How does a small protein hold on to a surface that is partly oily and partly polar? This site on cerato-platanin, from Boletus, mixes aromatic rings with acidic side chains and loops of exposed backbone, and a binder must accommodate them all. Ours is a nanobody, numbered sequentially along its chain rather than by an antibody scheme. Every structure and every change in binding described here comes from computation, and none has been measured.

The target: MKLLGIAAALSLVTPTVPLYTVLYDTFYDGTQISLSSVACSTGQYGLITQGYNIFGDLPSYPFIGGAPLVEGWNSPYCGTCWNITYTNPQGSTFFVIFTAINTGNQGGFTISFAGMDTLTNGNALRLDGMISASATQISERTCATAAG

The starting nanobody: QVQLVESGGGVVQTGDSLMLSCTVSGHTVSELLVGWFRQTPRKQREFVAAIFRLVDVTIYGNSVKGRFTVSRDNAKNMVYLRMNSLKPEDTAVYFCAVEPGESPHFRQPESYDYWGQGTQVTVSS

The two are predicted to dock like this:
């Protein structure tokens, strides 16, 4: 068994998925808020340029908000689609399909209250308004067809 | 145990308006995800509208967006569906449904634990 020890050590290494801080801001719950108020407004990559006017026009609304890769006005990450997944202390997982419309908060996401409540299975008010969740960029078509 | 009773259905003409009500008992309505669905005899239940718990987030199915409005009256523990510019295609049995938690699948009937009995809406041409 000289190789069993090496194989056992290698088989115990599992990849980890990076976690992001996720906050909520009820600003993103406002159906009638103009997209002119966020970073992903005008310009080549802006959502107004793509034909949307208010938050409620977005197919993935209310699962919208600020993403860390959106660095400012007209970021190429505007309109990108994300699977944000939270695993609670009991090991249960919950997710939202989220559209980036604005800058994030110090390397993290800021989502609607509705989004946080969905991610926490109805527990947004019981938590400190902040969670750690994984986020993976996915096809923009997933967000574009969320309305049905 | 949550109980739901829809009311306000009836026979109306194309272009008319109608308001449906859903009376909720056994739970505070502001703490529920509330959905409205409709069903015709030959089709599965179609998502009409939802209002999220604790916030005034409302979502509409594509066929009714701009014509229908969902709202909540917390003092009366009721949810309303106001239907404007009705068309014959809106003829269906309308149901309210509730879920005490939240769901990313709020457009799917399977995400709701409690259902009303339904109220018939018939739109004549």
């Amino acid at each position: 068994m000289k190789l069993l020890g090496i194989a056992a050590a290698l088989s115990l290494v599992t990849p980890t998925v990076p976690l992001y801080t996720v906050l909520y801001d009820t600003f993103y719950d406002g159906t009638q808020i103009s997209l002119s108020s966020v970073a992903c407004s005008t310009g080549q990559y802006g959502l107004i340029t793509q034909g949307y006017n208010i938050f409620g026009d977005l197919p993935s609304y209310p699962f919208i908000g600020g993403a860390p890769l959106v660095e400012g006005w007209n970021s190429p990450y505007c309109g990108t689609c994300w699977n944000i997944t939270y695993t609670n202390p009991q090991g249960s997982t919950f997710f939202v399909i989220f559209t980036a419309i604005n800058t994030g908060n110090q390397g993290g996401f800021t989502i609607s209250f509705a989004g946080m409540d969905t991610l926490t299975n109805g527990n947004a008010l019981r938590l400190d308004g902040m969670i750690s969740a994984s986020a993976t960029q996915i096809s923009e078509r997933t967000c574009a067809t969320a309305a049905g | 145990q949550v109980q739901l009773v829809e009311s306000g259905g009836g026979v109306v003409q194309t272009g008319d308006s109608l308001m449906l009500s859903c009376t909720v008992s056994g739970h505070t309505v502001s703490e529920l995800l509330v959905g409205w669905f409709r069903q015709t005899p030959r089709k599965q239940r179609e998502f009409v509208a939802a209002i999220f718990r604790l916030v005034d987030v409302t979502i509409y199915g594509n066929s009714v967006k701009g014509r229908f409005t969902v709202s909540r009256d917390n003092a009366k523990n009721m949810v309303y569906l106001r239907m404007n510019s009705l068309k014959p295609e809106d003829t269906a049995v309308y149901f309210c449904a509730v879920e005490p938690g939240e769901s990313p699948h709020f457009r799917q009937p399977e995400s709701y634990d409690y259902w009303g009995q339904g109220t018939q809406v018939t739109v004549s041409s």

In the starting model, the binder's CDR2 loop lies across the target's Tyr61, Pro62, Phe63 and Phe113, while CDR3 reaches Phe95, Thr118 and the chain's tail. Each round makes one substitution in the running best.

## Round 1: position 59

We begin with arginine in place of Ile59, and predicted affinity is far lower. The isoleucine rests against the target's Tyr61 and Pro62, whereas the variant cannot be placed on the target with confidence. A long, charged side chain probably suits those rings less than a compact hydrocarbon does. We keep the starting design.

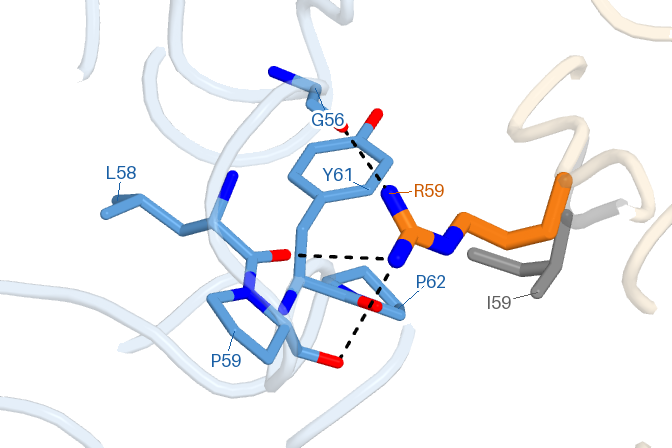
Arginine (orange) in place of Ile59 (gray), with target residues, including Tyr61 and Pro62, in blue. These views use one predicted model apiece and draw its polar contacts as dashes; the text follows the consensus of the predictions, so the two can differ.

## Round 2: position 102

With isoleucine in place of Glu102, the design comes out ahead in the prediction. The glutamate touches the target's Asp117 and Thr118, putting negative charge beside negative charge. Isoleucine keeps the Thr118 contact and adds Asn121, and relief of that repulsion is the likely benefit.

The neighbors shift too. The binder's Pro104 gains the target's Phe63 and its Phe106 gains Pro62, while its Leu54 and His105 slip away from Leu125 and Phe95, respectively. This becomes the running best.

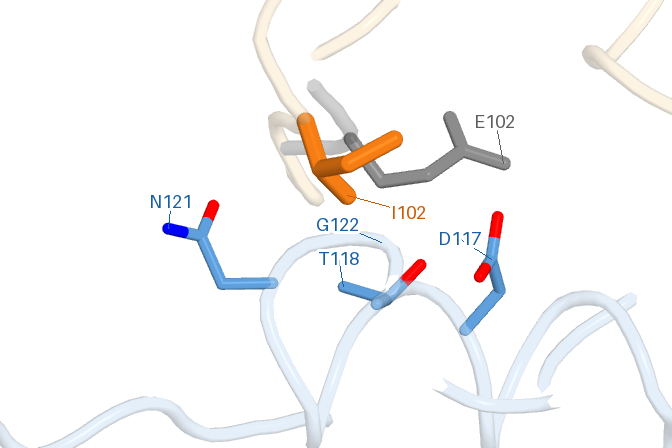
Isoleucine in place of Glu102, with the target's Asp117, Thr118 and Asn121.

## Round 3: position 104

Aspartate in place of Pro104 is markedly inferior by the score. Proline nestles against the target's Phe63 and Thr118, and with aspartate no reliable complex emerges. A carboxylate here would presumably give up water with little in return. Proline stays.

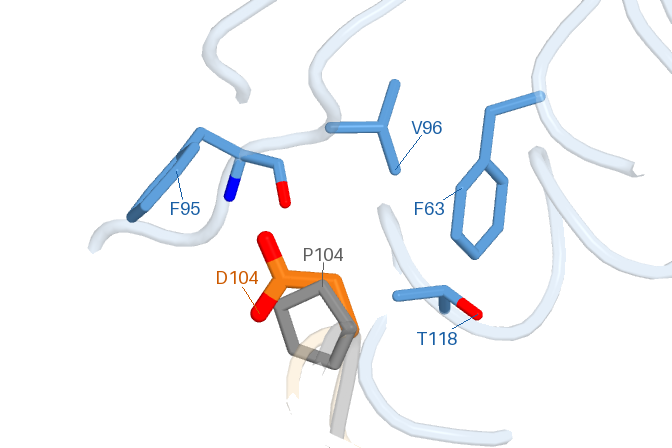
Aspartate in place of Pro104, with the target's Phe63, Phe95 and Thr118.

## Round 4: position 107

Next comes methionine in place of Arg107, which falls far behind in the prediction. Arginine hydrogen-bonds to the backbone of the target's Ala146 and leans on Ala147. Methionine still touches Ala147 but has no side-chain donor, suggesting that nonpolar contact alone is insufficient. The running best is unchanged.

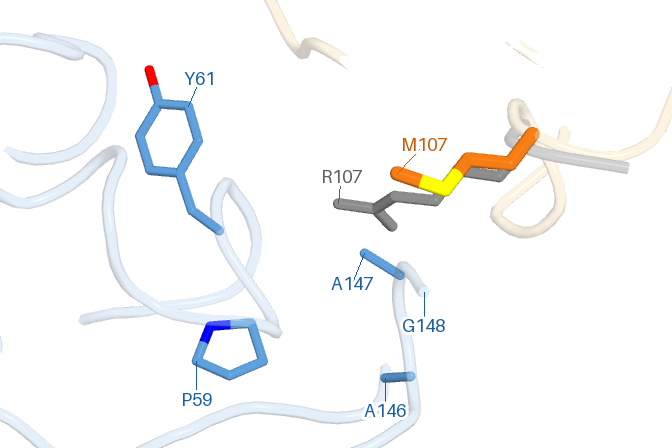
Methionine in place of Arg107, with the target's Ala146 and Ala147.

## Round 5: position 107

For phenylalanine in place of Arg107, predicted affinity is much lower. Arginine's hold on the target's Ala146 and Ala147 gives way to an uncertain binding mode. The rigid, nonpolar ring seems a poor partner for exposed backbone, and we set it aside.

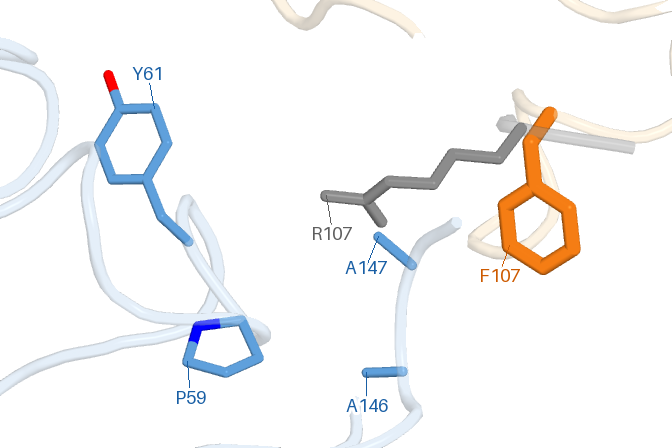
Phenylalanine in place of Arg107, with the target's Ala146 and Ala147.

## Round 6: position 55

Glutamate in place of Val55 leaves the design far behind in the prediction. Valine sits against the target's Phe113, and the variant finds no convincing position. The likely cost is a charge pressed onto a hydrophobic patch, so valine remains.

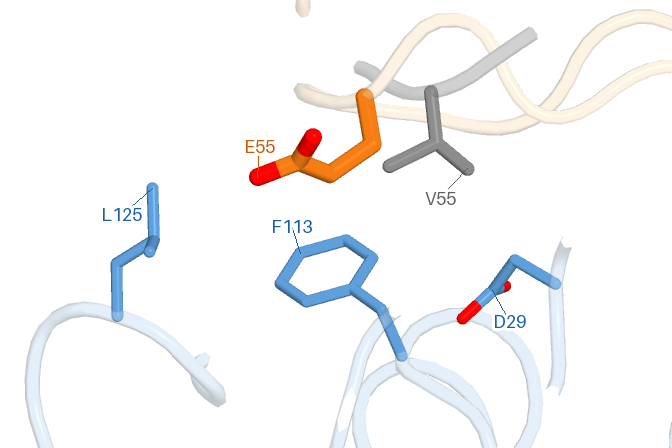
Glutamate in place of Val55, with the target's Asp29, Phe113 and Leu125.

## Round 7: position 104

Now we try methionine in place of Pro104, and predicted affinity is about the same. Where proline meets the target's Phe63 and Thr118, methionine keeps Phe63 and stretches to Phe95, Val96 and Ile97. The binder's Ile102 also picks up the target's Asp117.

Notice that broader contact brings no clear gain. Taken with aspartate, this suggests that nonpolar character matters more here than proline's ring. The running best keeps proline.

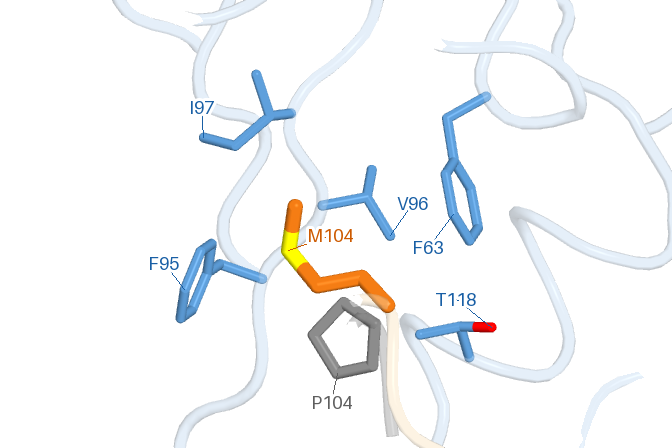
Methionine in place of Pro104, with the target's Phe63, Phe95, Val96, Ile97 and Thr118.

## Round 8: position 54

By the score, glutamate in place of Leu54 is greatly inferior. Leucine, like its neighbor Val55, covers the target's Phe113, and the variant's placement is unreliable. Again, an acid appears ill suited to this aromatic surface, perhaps more so with the target's Asp117 nearby. We retain leucine.

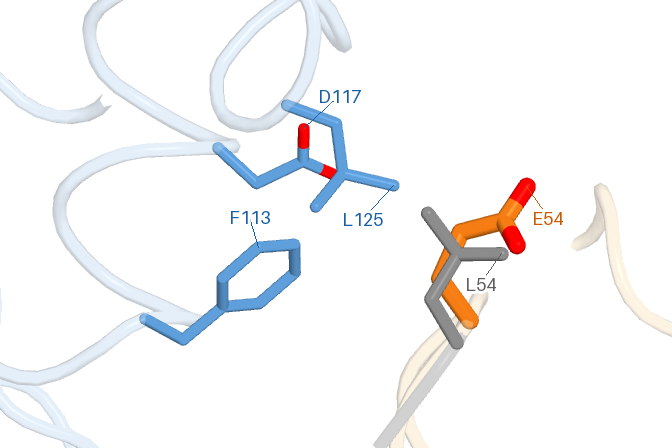
Glutamate in place of Leu54, with the target's Phe113, Asp117 and Leu125.

## Round 9: position 53

Putting lysine in place of Arg53 makes predicted affinity far lower. Arginine forms a salt bridge with the target's Asp117. Lysine is positive too, yet it yields no trustworthy complex. Charge alone seems inadequate, and arginine's reach and flat, hydrogen-bonding tip may be what count. Arginine stays.

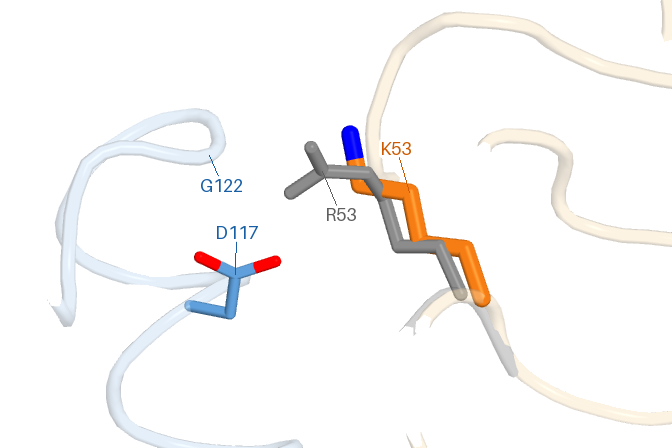
Lysine in place of Arg53, with the target's Asp117 and Gly122.

## Round 10: position 53

Phenylalanine in place of Arg53 comes out a long way behind in the prediction. It cannot form the salt bridge to the target's Asp117, and how the variant would sit is unclear. A flat shape without charge or donors apparently does not serve, so the running best stands.

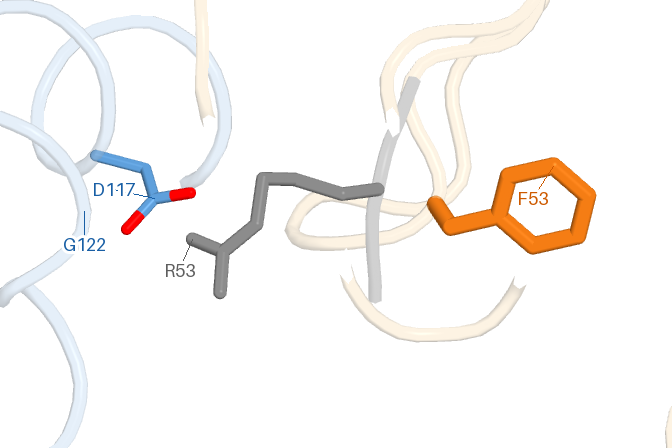
Phenylalanine in place of Arg53, laid onto the earlier design's pose, with the target's Asp117 and Gly122.

## Round 11: position 105

With tyrosine in place of His105, predicted affinity is higher. Histidine only grazes the target's Phe95, while tyrosine settles against it. A less polar side chain may suit this hydrophobic neighborhood, although one comparison cannot show that the ring contact is responsible. Tyr105 joins Ile102 in the running best.

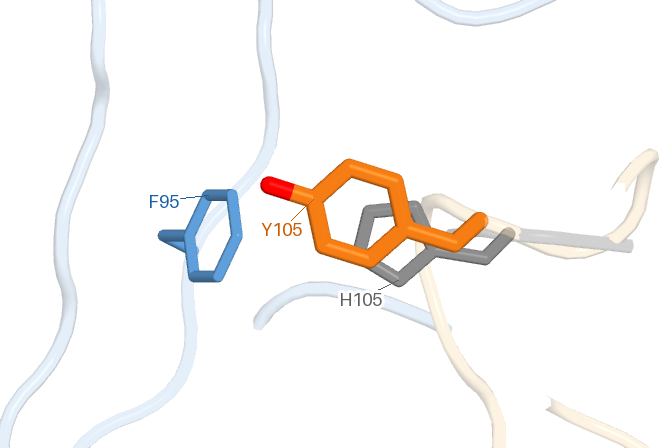
Tyrosine in place of His105, with the target's Phe95.

## Round 12: position 53

Asparagine in place of Arg53 proves far inferior by the score. In the running best, arginine both pairs with the target's Asp117 and hydrogen-bonds to the backbone of Gly122. The variant has no well-defined fit. Asparagine can donate hydrogen bonds, but it is neutral and probably too short, and we discard it.

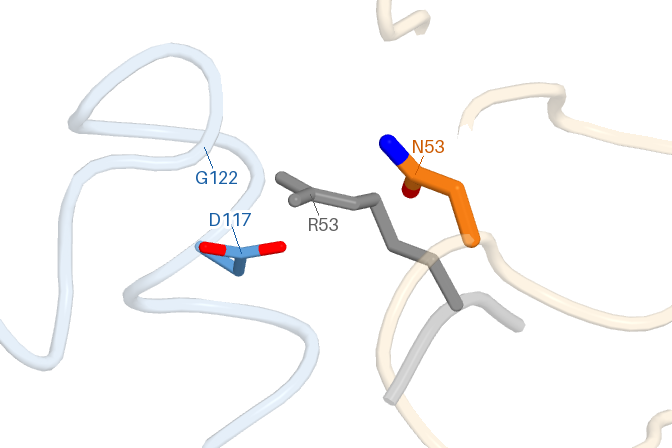
Asparagine in place of Arg53, with the target's Asp117 and Gly122.

## Round 13: position 107

Serine in place of Arg107 gives much lower predicted affinity. Arginine now hydrogen-bonds to the backbone of the target's Pro59, Tyr61 and Ala146, and lies along Ala146 and Ala147. Serine instead touches Gly148 and bonds to its backbone.

Elsewhere, the binder's Ile102 gains the target's Asn121 and Gly122, and its Val57 loses Ala114. Serine seems too small to link separate stretches of target backbone, so we keep arginine.

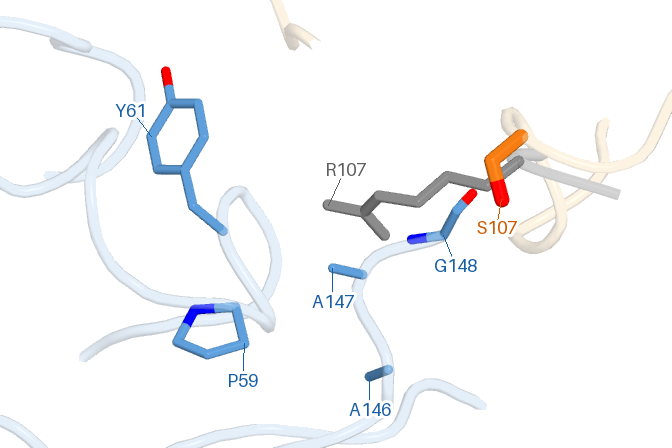
Serine in place of Arg107, with the target's Pro59, Tyr61, Ala146, Ala147 and Gly148.

## Round 14: position 107

The design with histidine in place of Arg107 also ends up far behind in the prediction. Histidine preserves the hydrogen bond to the target's Ala146 and the contacts with Ala146 and Ala147. It misses Pro59 and Tyr61, however, and the binder's Val57 again loses the target's Ala114. Across these variants, arginine's combination of length, charge and donors looks hard to replace. It remains.

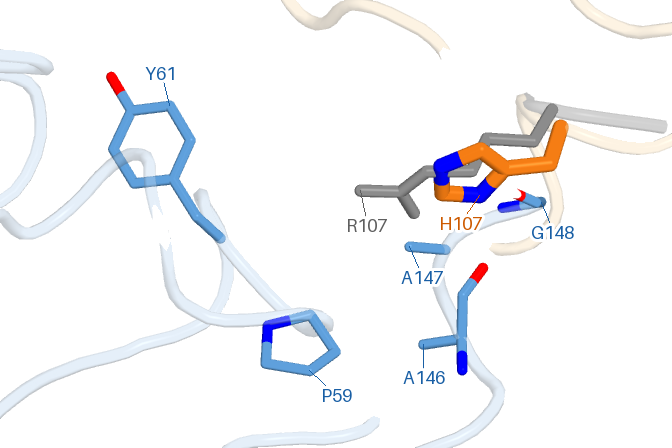
Histidine in place of Arg107, with the target's Pro59, Tyr61, Ala146 and Ala147.

## Round 15: position 105

Leucine in place of Tyr105 is roughly level by the score. Tyrosine rests on the target's Phe95, but leucine makes no lasting contact with the target, while the binder's Ile102 picks up Asp117. So the Phe95 contact does not by itself explain tyrosine's advantage over histidine. The running best keeps tyrosine.

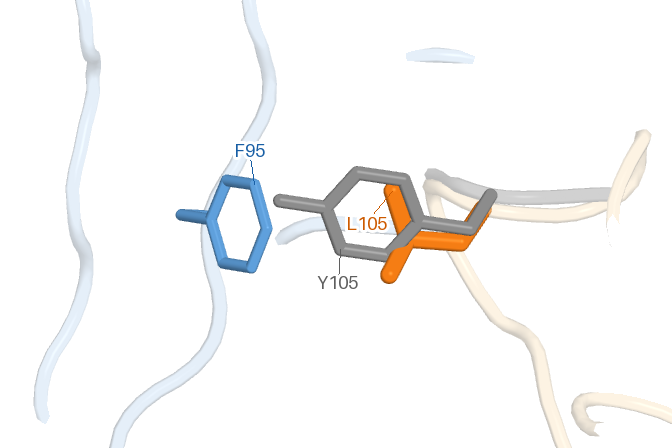
Leucine in place of Tyr105, with the target's Phe95.

## What the predictions favor

The best design overall carries isoleucine in place of Glu102 and tyrosine in place of His105. Its predicted affinity is far higher than that of the start, and its modelled interface is moderately confident.

Its sequence: QVQLVESGGGVVQTGDSLMLSCTVSGHTVSELLVGWFRQTPRKQREFVAAIFRLVDVTIYGNSVKGRFTVSRDNAKNMVYLRMNSLKPEDTAVYFCAVEPGISPYFRQPESYDYWGQGTQVTVSS

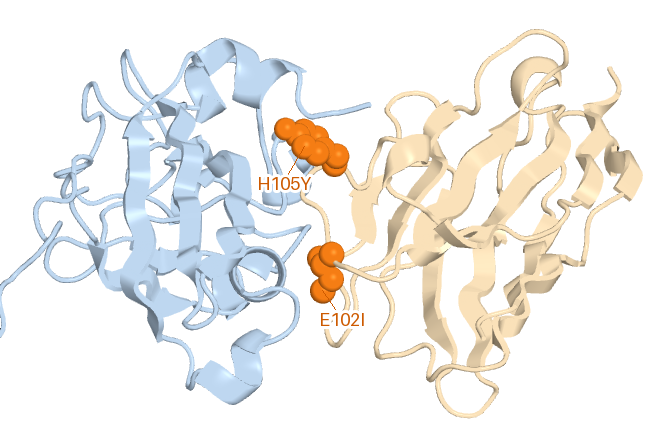
The final complex, with the target pale blue, the binder pale orange, and the substituted side chains Ile102 and Tyr105 as orange spheres.

So what does this target want? The predictions favor arginine at binder position 53, facing the target's Asp117 and Gly122, and at 107, linking the target's backbone around Pro59, Tyr61 and Ala146. Even lysine at 53 or histidine at 107 falls far short.

They also favor nonpolar side chains at binder positions 54 and 55 against the target's Phe113, at 59 against Tyr61 and Pro62, and at 104 near Phe63 and Phe95. The binder's Phe52, Val57 and Phe106 add to the hydrophobic cover, and its Lys65 bonds to the backbone of the target's Gly56, though none of these is tested. At binder position 105, tyrosine and leucine serve about equally.

Finally, the predictions argue against charges on those hydrophobic patches, and against an acid at binder position 102, where isoleucine is the preferred neighbor for the target's Asp117 and Thr118.